Target: DUF5615 domain-containing protein, from Bacteria: MKFLADMPISPKTVMHLRSLGHDVYRISEKGLYRAKDHDIVEIAVIENRVILTMDLDFAAIIAISHMAIPSTVIFRVMDESYENINALLENILPRVGNDLLNGAIVIIEDDRFRIRKLPI

Starting binder, an antibody Fv with HC and LC each numbered sequentially along the chain shown: VH: QVQLVQSGAEVKETGESLNISCKVSGNNFAKHWISWVRQMPGNGLEWMGRILAVINYINYRPSFQGHVTISADKSTSTAYLQWRSLKASDTAMYYCAREESLPVTGNRTIRTIDIWGQGTMVTVSS VL: EIVMTQSPLTLPVTPGAPASISCRSSQSLLSDVGDTYLDWYLQKPGQSPQLLIYLASNRASGVPDRFSGSGSGTDFTLKISRVEAEDVGVYYCMQSLELPDFGQGTRLEIK

Predicted structure:
């Protein structure tokens, strides 16, 4: 699966996802470190990538614009360490993969995850 | 097959304006980075700046900021490099180039500059 | 801005002999996610540049396997195992970790 990681996502999470066979890069690469959230959304659409972020603003941008993509995974957890994020991704990605391919926002919390099909 | 076709050679005088173009044939002009590269006579390559047309996102090398303008027209799949007032030191070959997604290990791709235009020679006399 | 320094600036070679071109960056080209953003280009006489090697060691499509790239961090090498007449031109390294910077070029000549 193809992902685009926002700046709050650790480089170690990107490397972990790559070790699992995913095509992932972080916004810090390729001179995009100054891109705004709506620019990141458009780039993710163009490149057919799922956004990884901790920022609910991505959901708001996608909802307001009635977009069917990009799919977005949003972490809203107490422990934001890459060890915890990586463990959550390993557990949850196999369970939501089809939803992310078809257009969804997945919100991951400490004790659950929620799926909203796009557009919303 | 992607091709970058640049506008023809220019002979200009100091102080004149100039707009040179880079037309991209093939798919997906707006979602690929287009760079401009200068090569002064007898010298090496010098990256000037780039544009991602879909979001009108432009980066300039600081030394070129304010001296040239990079733009694009999505409807014609054309990138532009513009001067308001040419200097004799602007005499050079100018290339446009496009980033392509190339394979790397781990079932992923990386973007790098791969496809180049034929160049536009600009000669500025005083 | 990353300063890219090539050596030698001119490299005369006998046909069939190996050639080696060095490129040094003023800072590491290793990204925080483990990619090394160093590319090599060849500009043959009268032609536009062409990509040879990307991410330090990957050969671009159609590039003969006599070309190889190696190195990491700040030190990189392009090797040609057996130089052919068609290899004449100027070789450039380029960093793309940030906004791109080219090296000054290495002119490969047949002697």
């Amino acid at each position: 699966m193809k992902f685009l990681a926002d700046m709050p996502i650790s480089p170690k999470t990107v490397m972990h996802l790559r070790s699992l066979g995913h095509d992932v890069y972080r916004i810090s690469e390729k001179g995009l470190y100054r891109a705004k959230d709506h620019d990141i959304v458009e780039i993710a659409v163009i490149e057919n990538r799922v956004i990884l972020t901790m920022d609910l603003d991505f959901a708001a941008i996608i909802a307001i614009s009635h977009m069917a993509i990009p799919s977005t995974v949003i972490f809203r957890v107490m422990d934001e360490s890459y060890e915890n994020i990586n463990a959550l991704l390993e557990n949850i990605l196999p369970r939501v993969g089809n939803d992310l391919l078809n257009g969804a926002i997945v919100i991951i919390e400490d004790d659950r995850f929620r799926i909203r099909k796009l557009p919303i | 097959q992607v091709q970058l076709v640049q506008s023809g050679a220019e002979v200009k005088e100091t102080g004149e304006s100039l707009n040179i173009s880079c037309k991209v044939s093939g798919n997906n002009f707006a979602k690929h980075w287009i760079s401009w590269v200068r090569q002064m006579p007898g010298n090496g390559l010098e990256w000037m700046g780039r544009i991602l047309a879909v979001i009108n996102y432009i980066n300039y090398r600081p030394s070129f900021q304010g001296h040239v303008t990079i733009s694009a027209d999505k409807s014609t799949s054309t990138a532009y490099l513009q001067w308001r007032s040419l200097k004799a030191s602007d005499t050079a070959m100018y290339y446009c180039a496009r980033e392509e997604s190339l394979p790397v290990t781990g079932n992923r791709t990386i973007r790098t500059i791969d496809i180049w235009g034929q160049g536009t020679m600009v000669t500025v006399s005083s | 801005e990353i300063v890219m320094t090539q050596s030698p600036l001119t490299l005369p070679v006998t046909p069939g002999a190996p050639a080696s071109i060095s490129c040094r960056s003023s800072q590491s080209l290793l990204s925080d996610v483990g990619d090394t953003y160093l590319d090599w280009y060849l500009q043959k006489p009268g032609q536009s540049p062409q990509l040879l090697i990307y991410l330090a060691s990957n050969r671009a499509s159609g590039v003969p396997d006599r070309f190889s790239g190696s190195g990491s961090g700040t030190d990189f090498t392009l090797k040609i195992s057996r130089v052919e007449a068609e290899d004449v031109g100027v070789y450039y390294c380029m960093q793309s970790l940030e906004l791109p910077d080219f090296g000054q070029g290495t002119r490969l000549e047949i002697k």

Every effect described here is computed, not measured: it comes from predicted structures judged at the binding interface.

## Trial 1: HC H32Y, I34V, V54L

In the starting binder, HC V54 in CDR-H2 packs on target I46, while H32 and I34 in CDR-H1 have no steady contact with the target. If all three mutations are made together, should the mutant be labelled a predicted gain, loss or neutral change for binding?

A predicted gain, and a plain one, so all three mutations carry forward in the current lead. L54 now reaches target E42 and I43 as well as I46, while Y32 and V34 still touch nothing steadily. Nearby, HC W33 gains a hydrogen bond to the backbone of target K30, a bond that HC R50 gives up. The larger greasy side chain at 54 probably helps, but the trio is not separated.

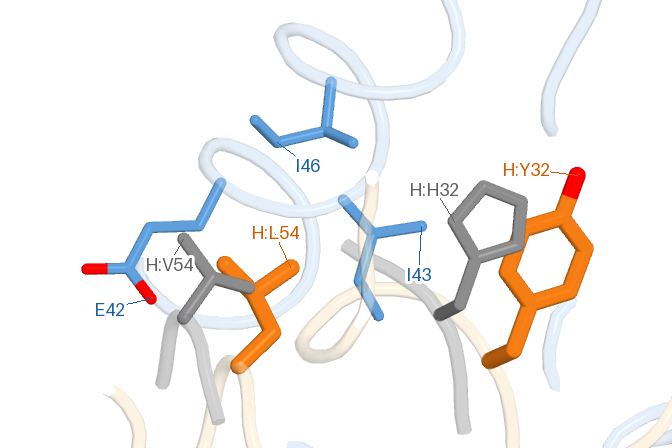
HC V54L and H32Y, with the old side chains in gray, the new ones in orange and target residues E42, I43 and I46 in blue. Only one of the repeated predictions is pictured each time, with dashes for its possible hydrogen bonds; only those that persist from model to model count as bonds in the text.

## Trial 2: HC W33Y, T109L

HC W33 in CDR-H1 packs on target L32 and hydrogen-bonds to the backbone of K30. HC T109 in CDR-H3 only grazes D23. Imagine a binder that differs from the current lead by just these two mutations. How would its predicted affinity compare?

Much lower, by prediction, and the current lead stays. The model finds no reliable placement for this mutant on the target, so there are no new contacts to read. Tyrosine keeps an aromatic ring but is smaller than tryptophan, which may leave L32 less well covered. With two mutations made at once, the blame cannot yet be divided.

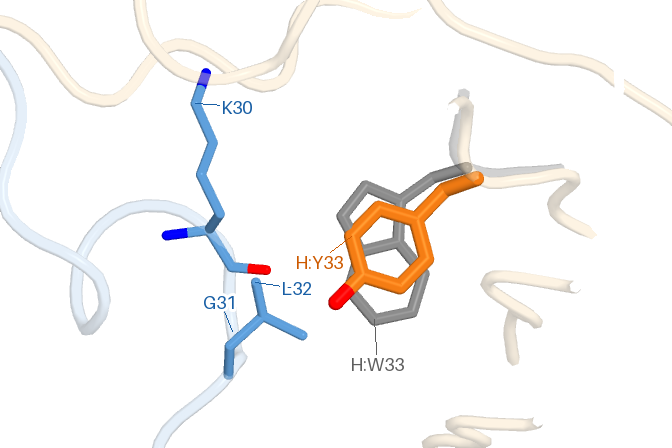
HC W33Y, laid onto the earlier design's pose, near target residues K30, G31 and L32.

## Trial 3: HC I55V, G106A, LC V33L

HC I55 in CDR-H2 packs on target D39 and E42. HC G106 in CDR-H3 lightly touches G21 and H22. LC V33 in CDR-L1 packs on P11, V14, R18 and E29. How does the triple mutant stack up against the current lead on predicted binding?

Far behind it, so the lead is unchanged. The predicted complex is again too uncertain to supply contacts. Each mutation looks mild on paper, adding or removing only a little carbon, and the contacts do not show which one does the harm.

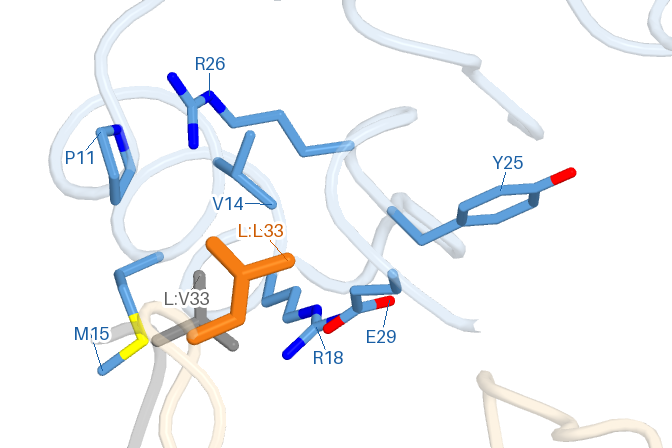
LC V33L, with target residues P11, V14, M15, R18, Y25, R26 and E29.

## Trial 4: HC R50S, L54P, LC Y37G

HC R50 in CDR-H2 makes slight contact with target K30 and G31. HC L54, also in CDR-H2, packs on E42, I43 and I46. LC Y37 in CDR-L1 hydrogen-bonds to E29. Is the triple mutant predicted to bind the target more tightly than the current lead?

No; predicted binding is far weaker, and the lead remains in place. No trustworthy pose emerges. All three replacements are smaller, and glycine has no side chain with which to keep the bond to E29. Lost contact is therefore a likely cause, though the three losses cannot be weighed separately.

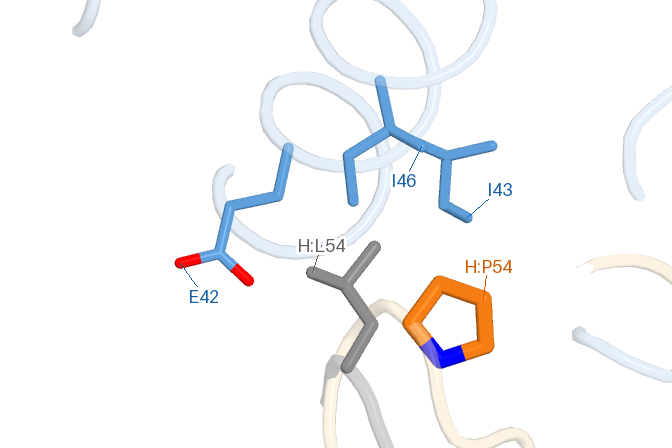
HC L54P, with target residues E42, I43 and I46.

## Trial 5: HC T109L

HC T109 in CDR-H3, which grazes target D23, is now mutated alone. Does T109L impair the predicted binding?

Yes, plainly, though less severely than when it was paired with W33Y. The current lead stands. L109 still only grazes D23, and HC I55 even gains packing on I43, so the contacts do not account for the loss. One possibility is that a greasy side chain is a poor neighbor for the charged D23.

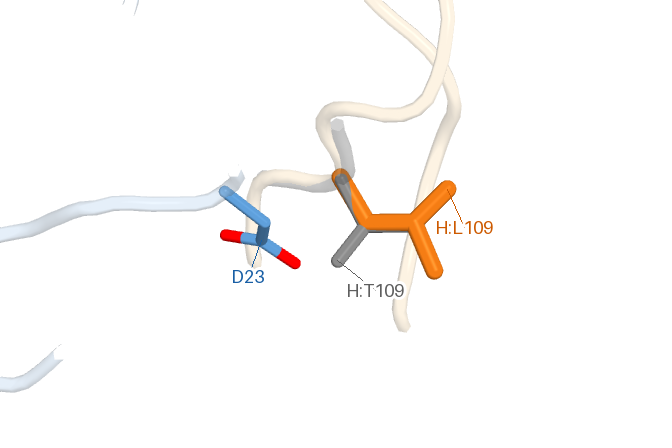
HC T109L, with target residue D23.

## Trial 6: HC N59Q, N107S

HC N59 in CDR-H2 brushes target G31, and HC N107 in CDR-H3 brushes G21 and D23. Both are polar, and both replacements are polar too. Is this double mutant a predicted gain, loss or neutral change?

A large predicted loss, and the lead does not change. The mutant has no dependable pose on the target, so its contacts cannot be compared. The original touches are slight and polarity is kept, so nothing seen here explains the size of the drop. Nor can it be assigned to either mutation.

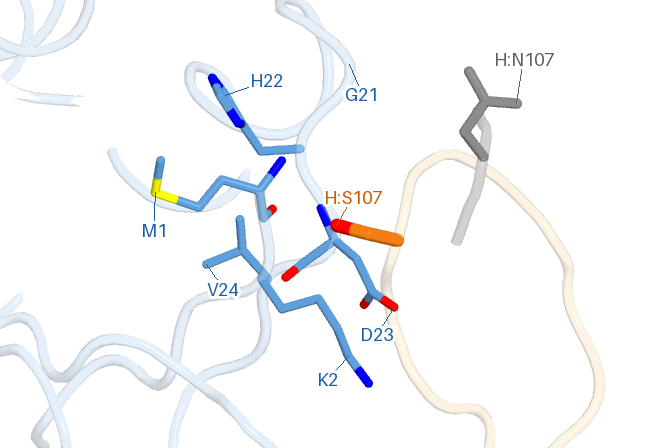
HC N107S, laid onto the earlier design's pose, with target residues M1, K2, G21, H22, D23 and V24.

## Trial 7: HC A30L

HC A30 in CDR-H1 has no steady contact with the target. Suppose a binder differs from the current lead only by A30L. How would its predicted affinity compare?

About the same, so the mutation is not carried forward. L30 also finds no steady contact. HC R111 picks up packing on target E47, with no clear effect on the prediction. A larger greasy side chain seems to be tolerated here, but it has nothing to hold.

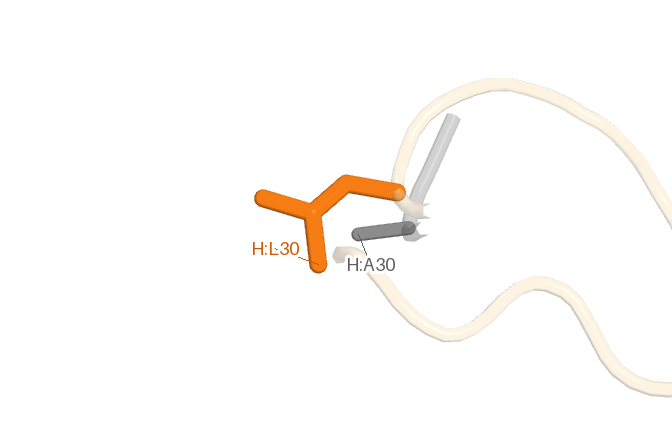
HC A30L, with no target residue close enough to be drawn.

## Trial 8: HC Y57I, R108H, LC V33W

HC Y57 in CDR-H2 packs on target L32 and R34 and hydrogen-bonds to the backbone of Y33 and R34. HC R108 in CDR-H3 packs on R18 and D23, though its positive charge sits close to that of R18. LC V33 packs on P11, V14, R18 and E29. How does the triple mutant compare with the current lead in predicted binding?

It falls far behind, and the lead holds. The model cannot settle this mutant on the target. Isoleucine cannot make the side-chain hydrogen bonds of Y57, which is one likely cost. The swaps at R108 and V33 remain untested on their own.

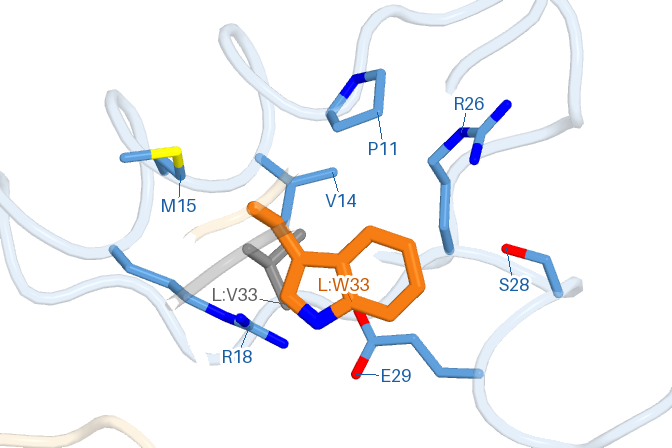
LC V33W, with target residues P11, V14, M15, R18, R26, S28 and E29.

## Trial 9: HC Y57M

Now HC Y57 changes alone, putting at stake its packing on target L32 and R34 and its hydrogen bonds to the backbone of Y33 and R34. Is Y57M predicted to bind more tightly than the current lead?

No; binding is predicted to be plainly weaker, and the lead keeps its tyrosine. M57 packs on R34 and A35 but makes no hydrogen bond. HC W33 and L52 both lose their packing on L32, and I55 loses E42. Methionine is greasy enough to pack but cannot replace the tyrosine's hydrogen bonds, which probably matters.

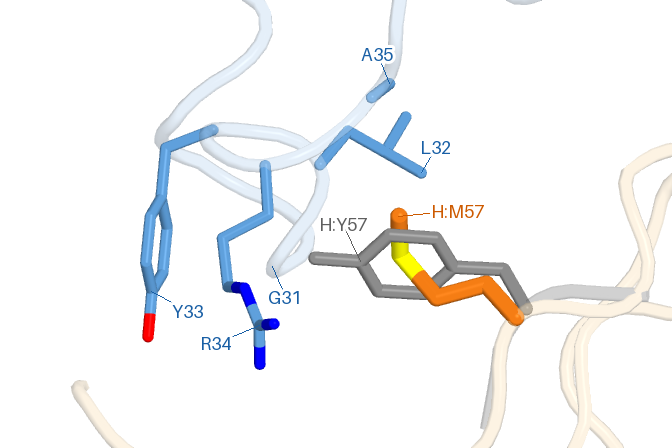
HC Y57M, with target residues G31, L32, Y33, R34 and A35.

## Trial 10: HC T105S, D114V

Both residues lie in CDR-H3, and neither has a steady contact with the target. Does changing the pair impair predicted binding?

Yes, it does, and the lead is kept. S105 and V114 make no steady contact either. Elsewhere, the backbone of HC T109 gains a hydrogen bond to target D23, while HC L54 loses its packing on I43. D114V removes a charge, which may disturb the loop from within, but the two mutations are not separated.

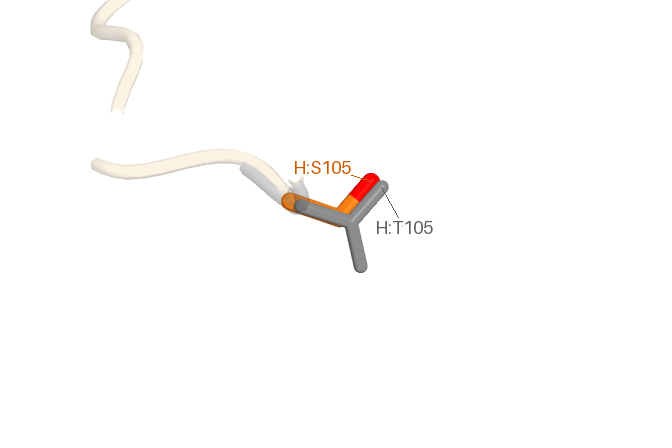
HC T105S, with no target residue close enough to be drawn.

## Trial 11: HC W33L

HC W33 is tested alone this time. It hydrogen-bonds to the backbone of target K30 and packs on L32. Would you call W33L a predicted gain, loss or neutral change?

A large predicted loss, so tryptophan stays in the lead. L33 has no steady contact with the target at all. HC R50 takes up a hydrogen bond to the backbone of K30, but L52 loses L32, L54 loses I43, and Y57 loses its bond to the backbone of R34. Leucine is greasy but smaller, and it cannot hydrogen-bond through its side chain, so it probably cannot do tryptophan's job.

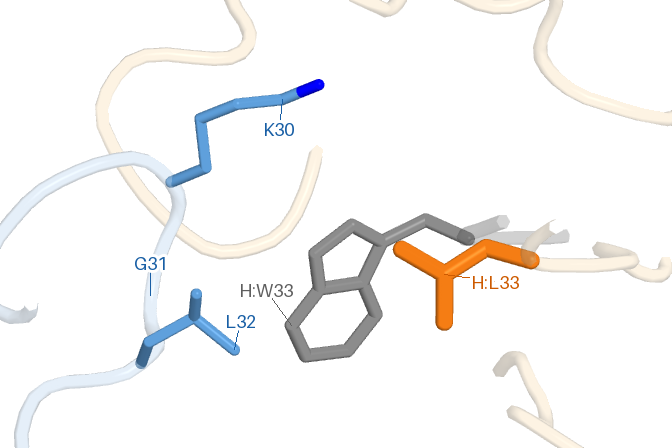
HC W33L, with target residues K30, G31 and L32.

## Trial 12: HC R111D

HC R111 in CDR-H3 forms a salt bridge with target E47, but its positive charge also sits close to that of K30. Picture the current lead with R111D as its only change. How would its predicted affinity compare?

Higher, by a plain margin, and the mutant becomes the current lead. D111 forms a salt bridge with K30 in place of the one with E47. The likely reason is charge: an acid attracts the lysine that the arginine repelled.

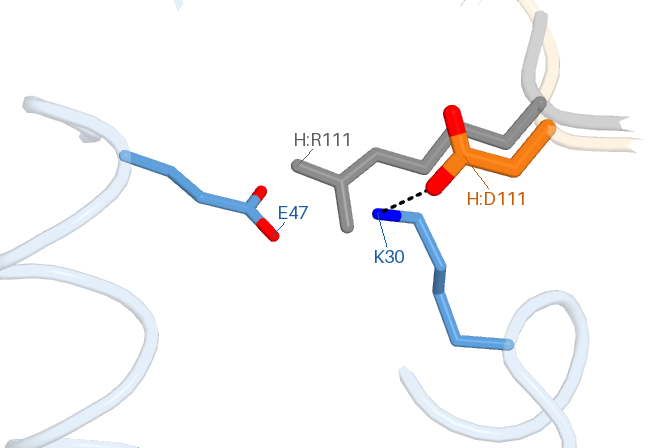
HC R111D, with target residues K30 and E47.

## Trial 13: HC A30L, T112A

A30L returns, now in the lead that carries D111 and alongside T112A in CDR-H3. Neither A30 nor T112 has a steady contact with the target. How does the double mutant stack up against the current lead on predicted binding?

Ahead of it, plainly, so both mutations carry forward. L30 now lightly touches target I46, A112 touches nothing steadily, and the backbone of HC T109 gains a hydrogen bond to D23. That same bond appeared in the weaker T105S/D114V mutant, so it cannot be the whole explanation. A30L alone was neutral in the earlier lead; whether T112A or the new background makes the difference is unresolved.

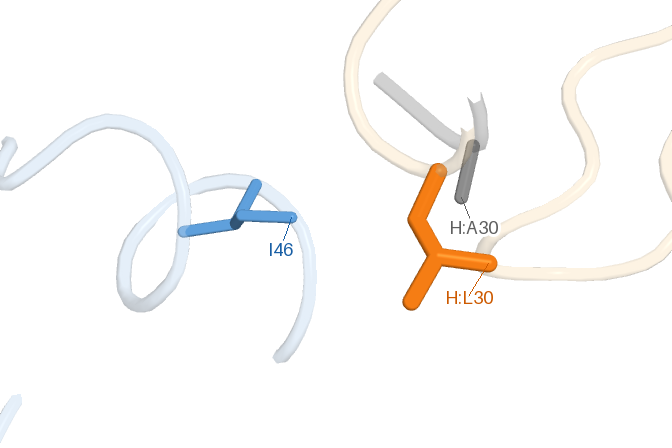
HC A30L, with target residue I46.

## Trial 14: LC D35Y

LC D35 in CDR-L1 forms a salt bridge with target R18, though it also sits near the like charge of E29. Is D35Y predicted to bind more tightly than the current lead?

No; predicted binding is far weaker, and the lead keeps the acid. Y35 packs on R18, but the salt bridge is gone. HC K31 and L52 gain contacts with K30, while HC T109 loses its backbone bond to D23 and R108 loses its packing there. Losing the negative charge opposite R18 probably costs more than easing the repulsion from E29 returns.

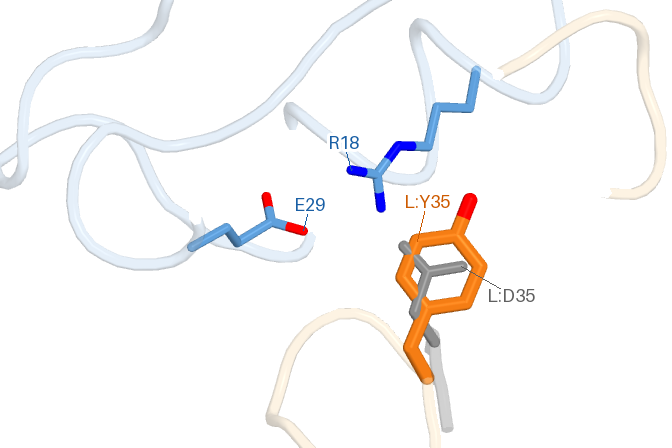
LC D35Y, with target residues R18 and E29.

## Trial 15: HC Y57L, N107H, D111Q

HC Y57 packs on target L32 and R34 and hydrogen-bonds to the backbone of Y33 and R34. N107 grazes D23. D111 forms a salt bridge with K30 but sits near the like charge of E47. Does this triple mutant impair predicted binding?

Yes, severely, and the lead is unchanged. L57 keeps only its packing on L32, H107 grazes G21 and D23, and Q111 merely brushes K30 and E47. Leucine cannot make the tyrosine's hydrogen bonds and uncharged glutamine cannot form a salt bridge, so both may contribute, in shares that remain unknown.

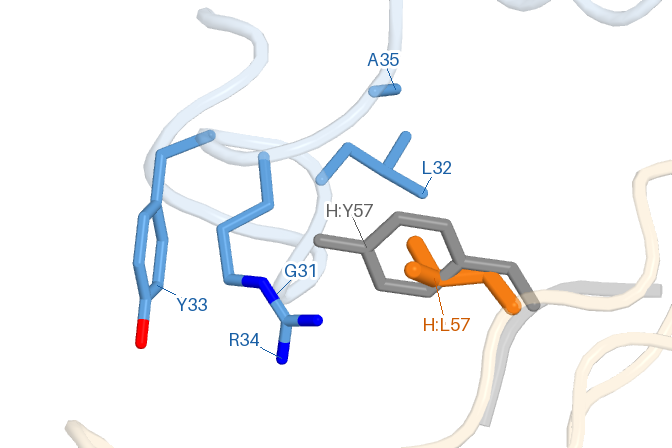
HC Y57L, with target residues G31, L32, Y33, R34 and A35.

## Trial 16: HC I55Y

HC I55 packs on target D39 and E42. Tyrosine is larger and can hydrogen-bond. Taken alone, is I55Y a predicted gain, loss or neutral change?

A large predicted loss, despite some new contacts; the lead keeps isoleucine. Y55 packs on D39 and I43 and hydrogen-bonds to the backbone of D39, and HC Y57 gains a hydrogen bond to D39. However, L54 loses E42 and I43, and Y57 loses its bond to the backbone of Y33. The bulkier ring probably displaces neighbors that were already well used.

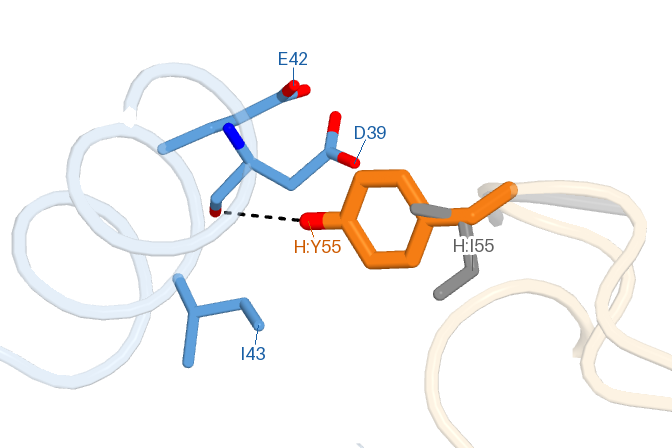
HC I55Y, with the old binder laid onto the new pose, near target residues D39, E42 and I43.

## Trial 17: HC I55E, Y57W

HC I55 packs on target D39 and E42, while Y57 packs on L32 and R34 and hydrogen-bonds to the backbone of Y33 and R34. If these two mutations are the only difference from the current lead, how would the predicted affinity compare?

Far lower, and the lead stands. The model gives no reliable pose for the mutant. E55 would bring a negative charge towards the acids D39 and E42, a likely source of repulsion, but the effect of Y57W is not isolated.

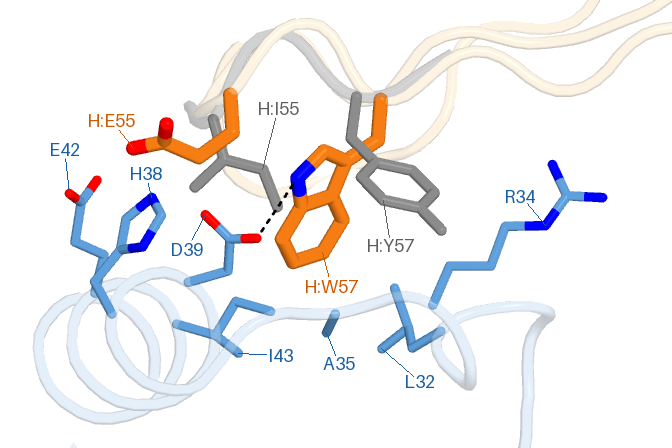
HC Y57W and I55E, with target residues L32, R34, A35, H38, D39, E42 and I43.

## The final design

The overall best is the lead from trial 13. It carries HC A30L, H32Y, I34V, V54L, R111D and T112A, has an unchanged LC, and is predicted to bind far better than the starting binder.

Final binder: VH: QVQLVQSGAEVKETGESLNISCKVSGNNFLKYWVSWVRQMPGNGLEWMGRILALINYINYRPSFQGHVTISADKSTSTAYLQWRSLKASDTAMYYCAREESLPVTGNRTIDAIDIWGQGTMVTVSS VL: EIVMTQSPLTLPVTPGAPASISCRSSQSLLSDVGDTYLDWYLQKPGQSPQLLIYLASNRASGVPDRFSGSGSGTDFTLKISRVEAEDVGVYYCMQSLELPDFGQGTRLEIK

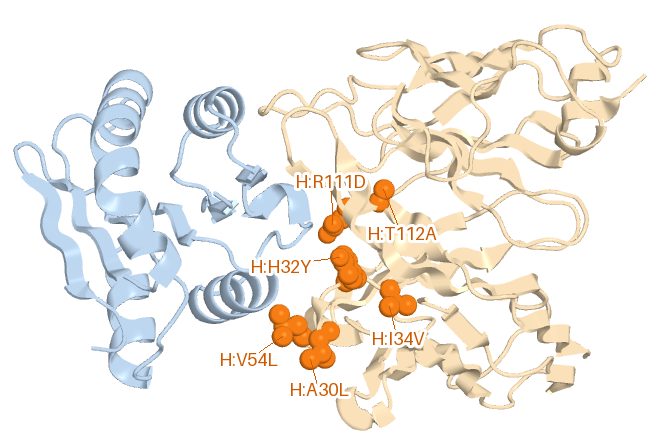
The whole final complex, with the target in pale blue, the binder in pale orange and the side chains that differ from the start as orange spheres.

## What this target wants from a binder

The predictions favor a broad aromatic at HC 33, facing target K30 and L32. Tryptophan does this job; leucine alone fails badly, and tyrosine fails in company with T109L. At HC 57 they favor tyrosine, which both packs and hydrogen-bonds along the target's 32–35 loop. Methionine alone is weaker, and isoleucine, leucine and tryptophan all appear in losing combinations.

Against the target helix containing D39, E42, I43 and I46, they favor greasy side chains of fitted size: leucine at HC 54 and isoleucine at HC 55. Tyrosine at 55 is too costly, and an acid there looks unwise beside D39 and E42.

Charge should be matched residue by residue. An acid at HC 111 suits K30, even with E47 nearby, and an acid at LC 35 suits R18. LC V33 and Y37 also make contacts worth keeping, although their replacements were tried only in groups.

Finally, the predictions advise caution in CDR-H3. T109L weakens the design with hardly any visible change in contact, and T105S with D114V does so at positions that do not steadily touch the target. A residue that makes little contact is not necessarily free to change.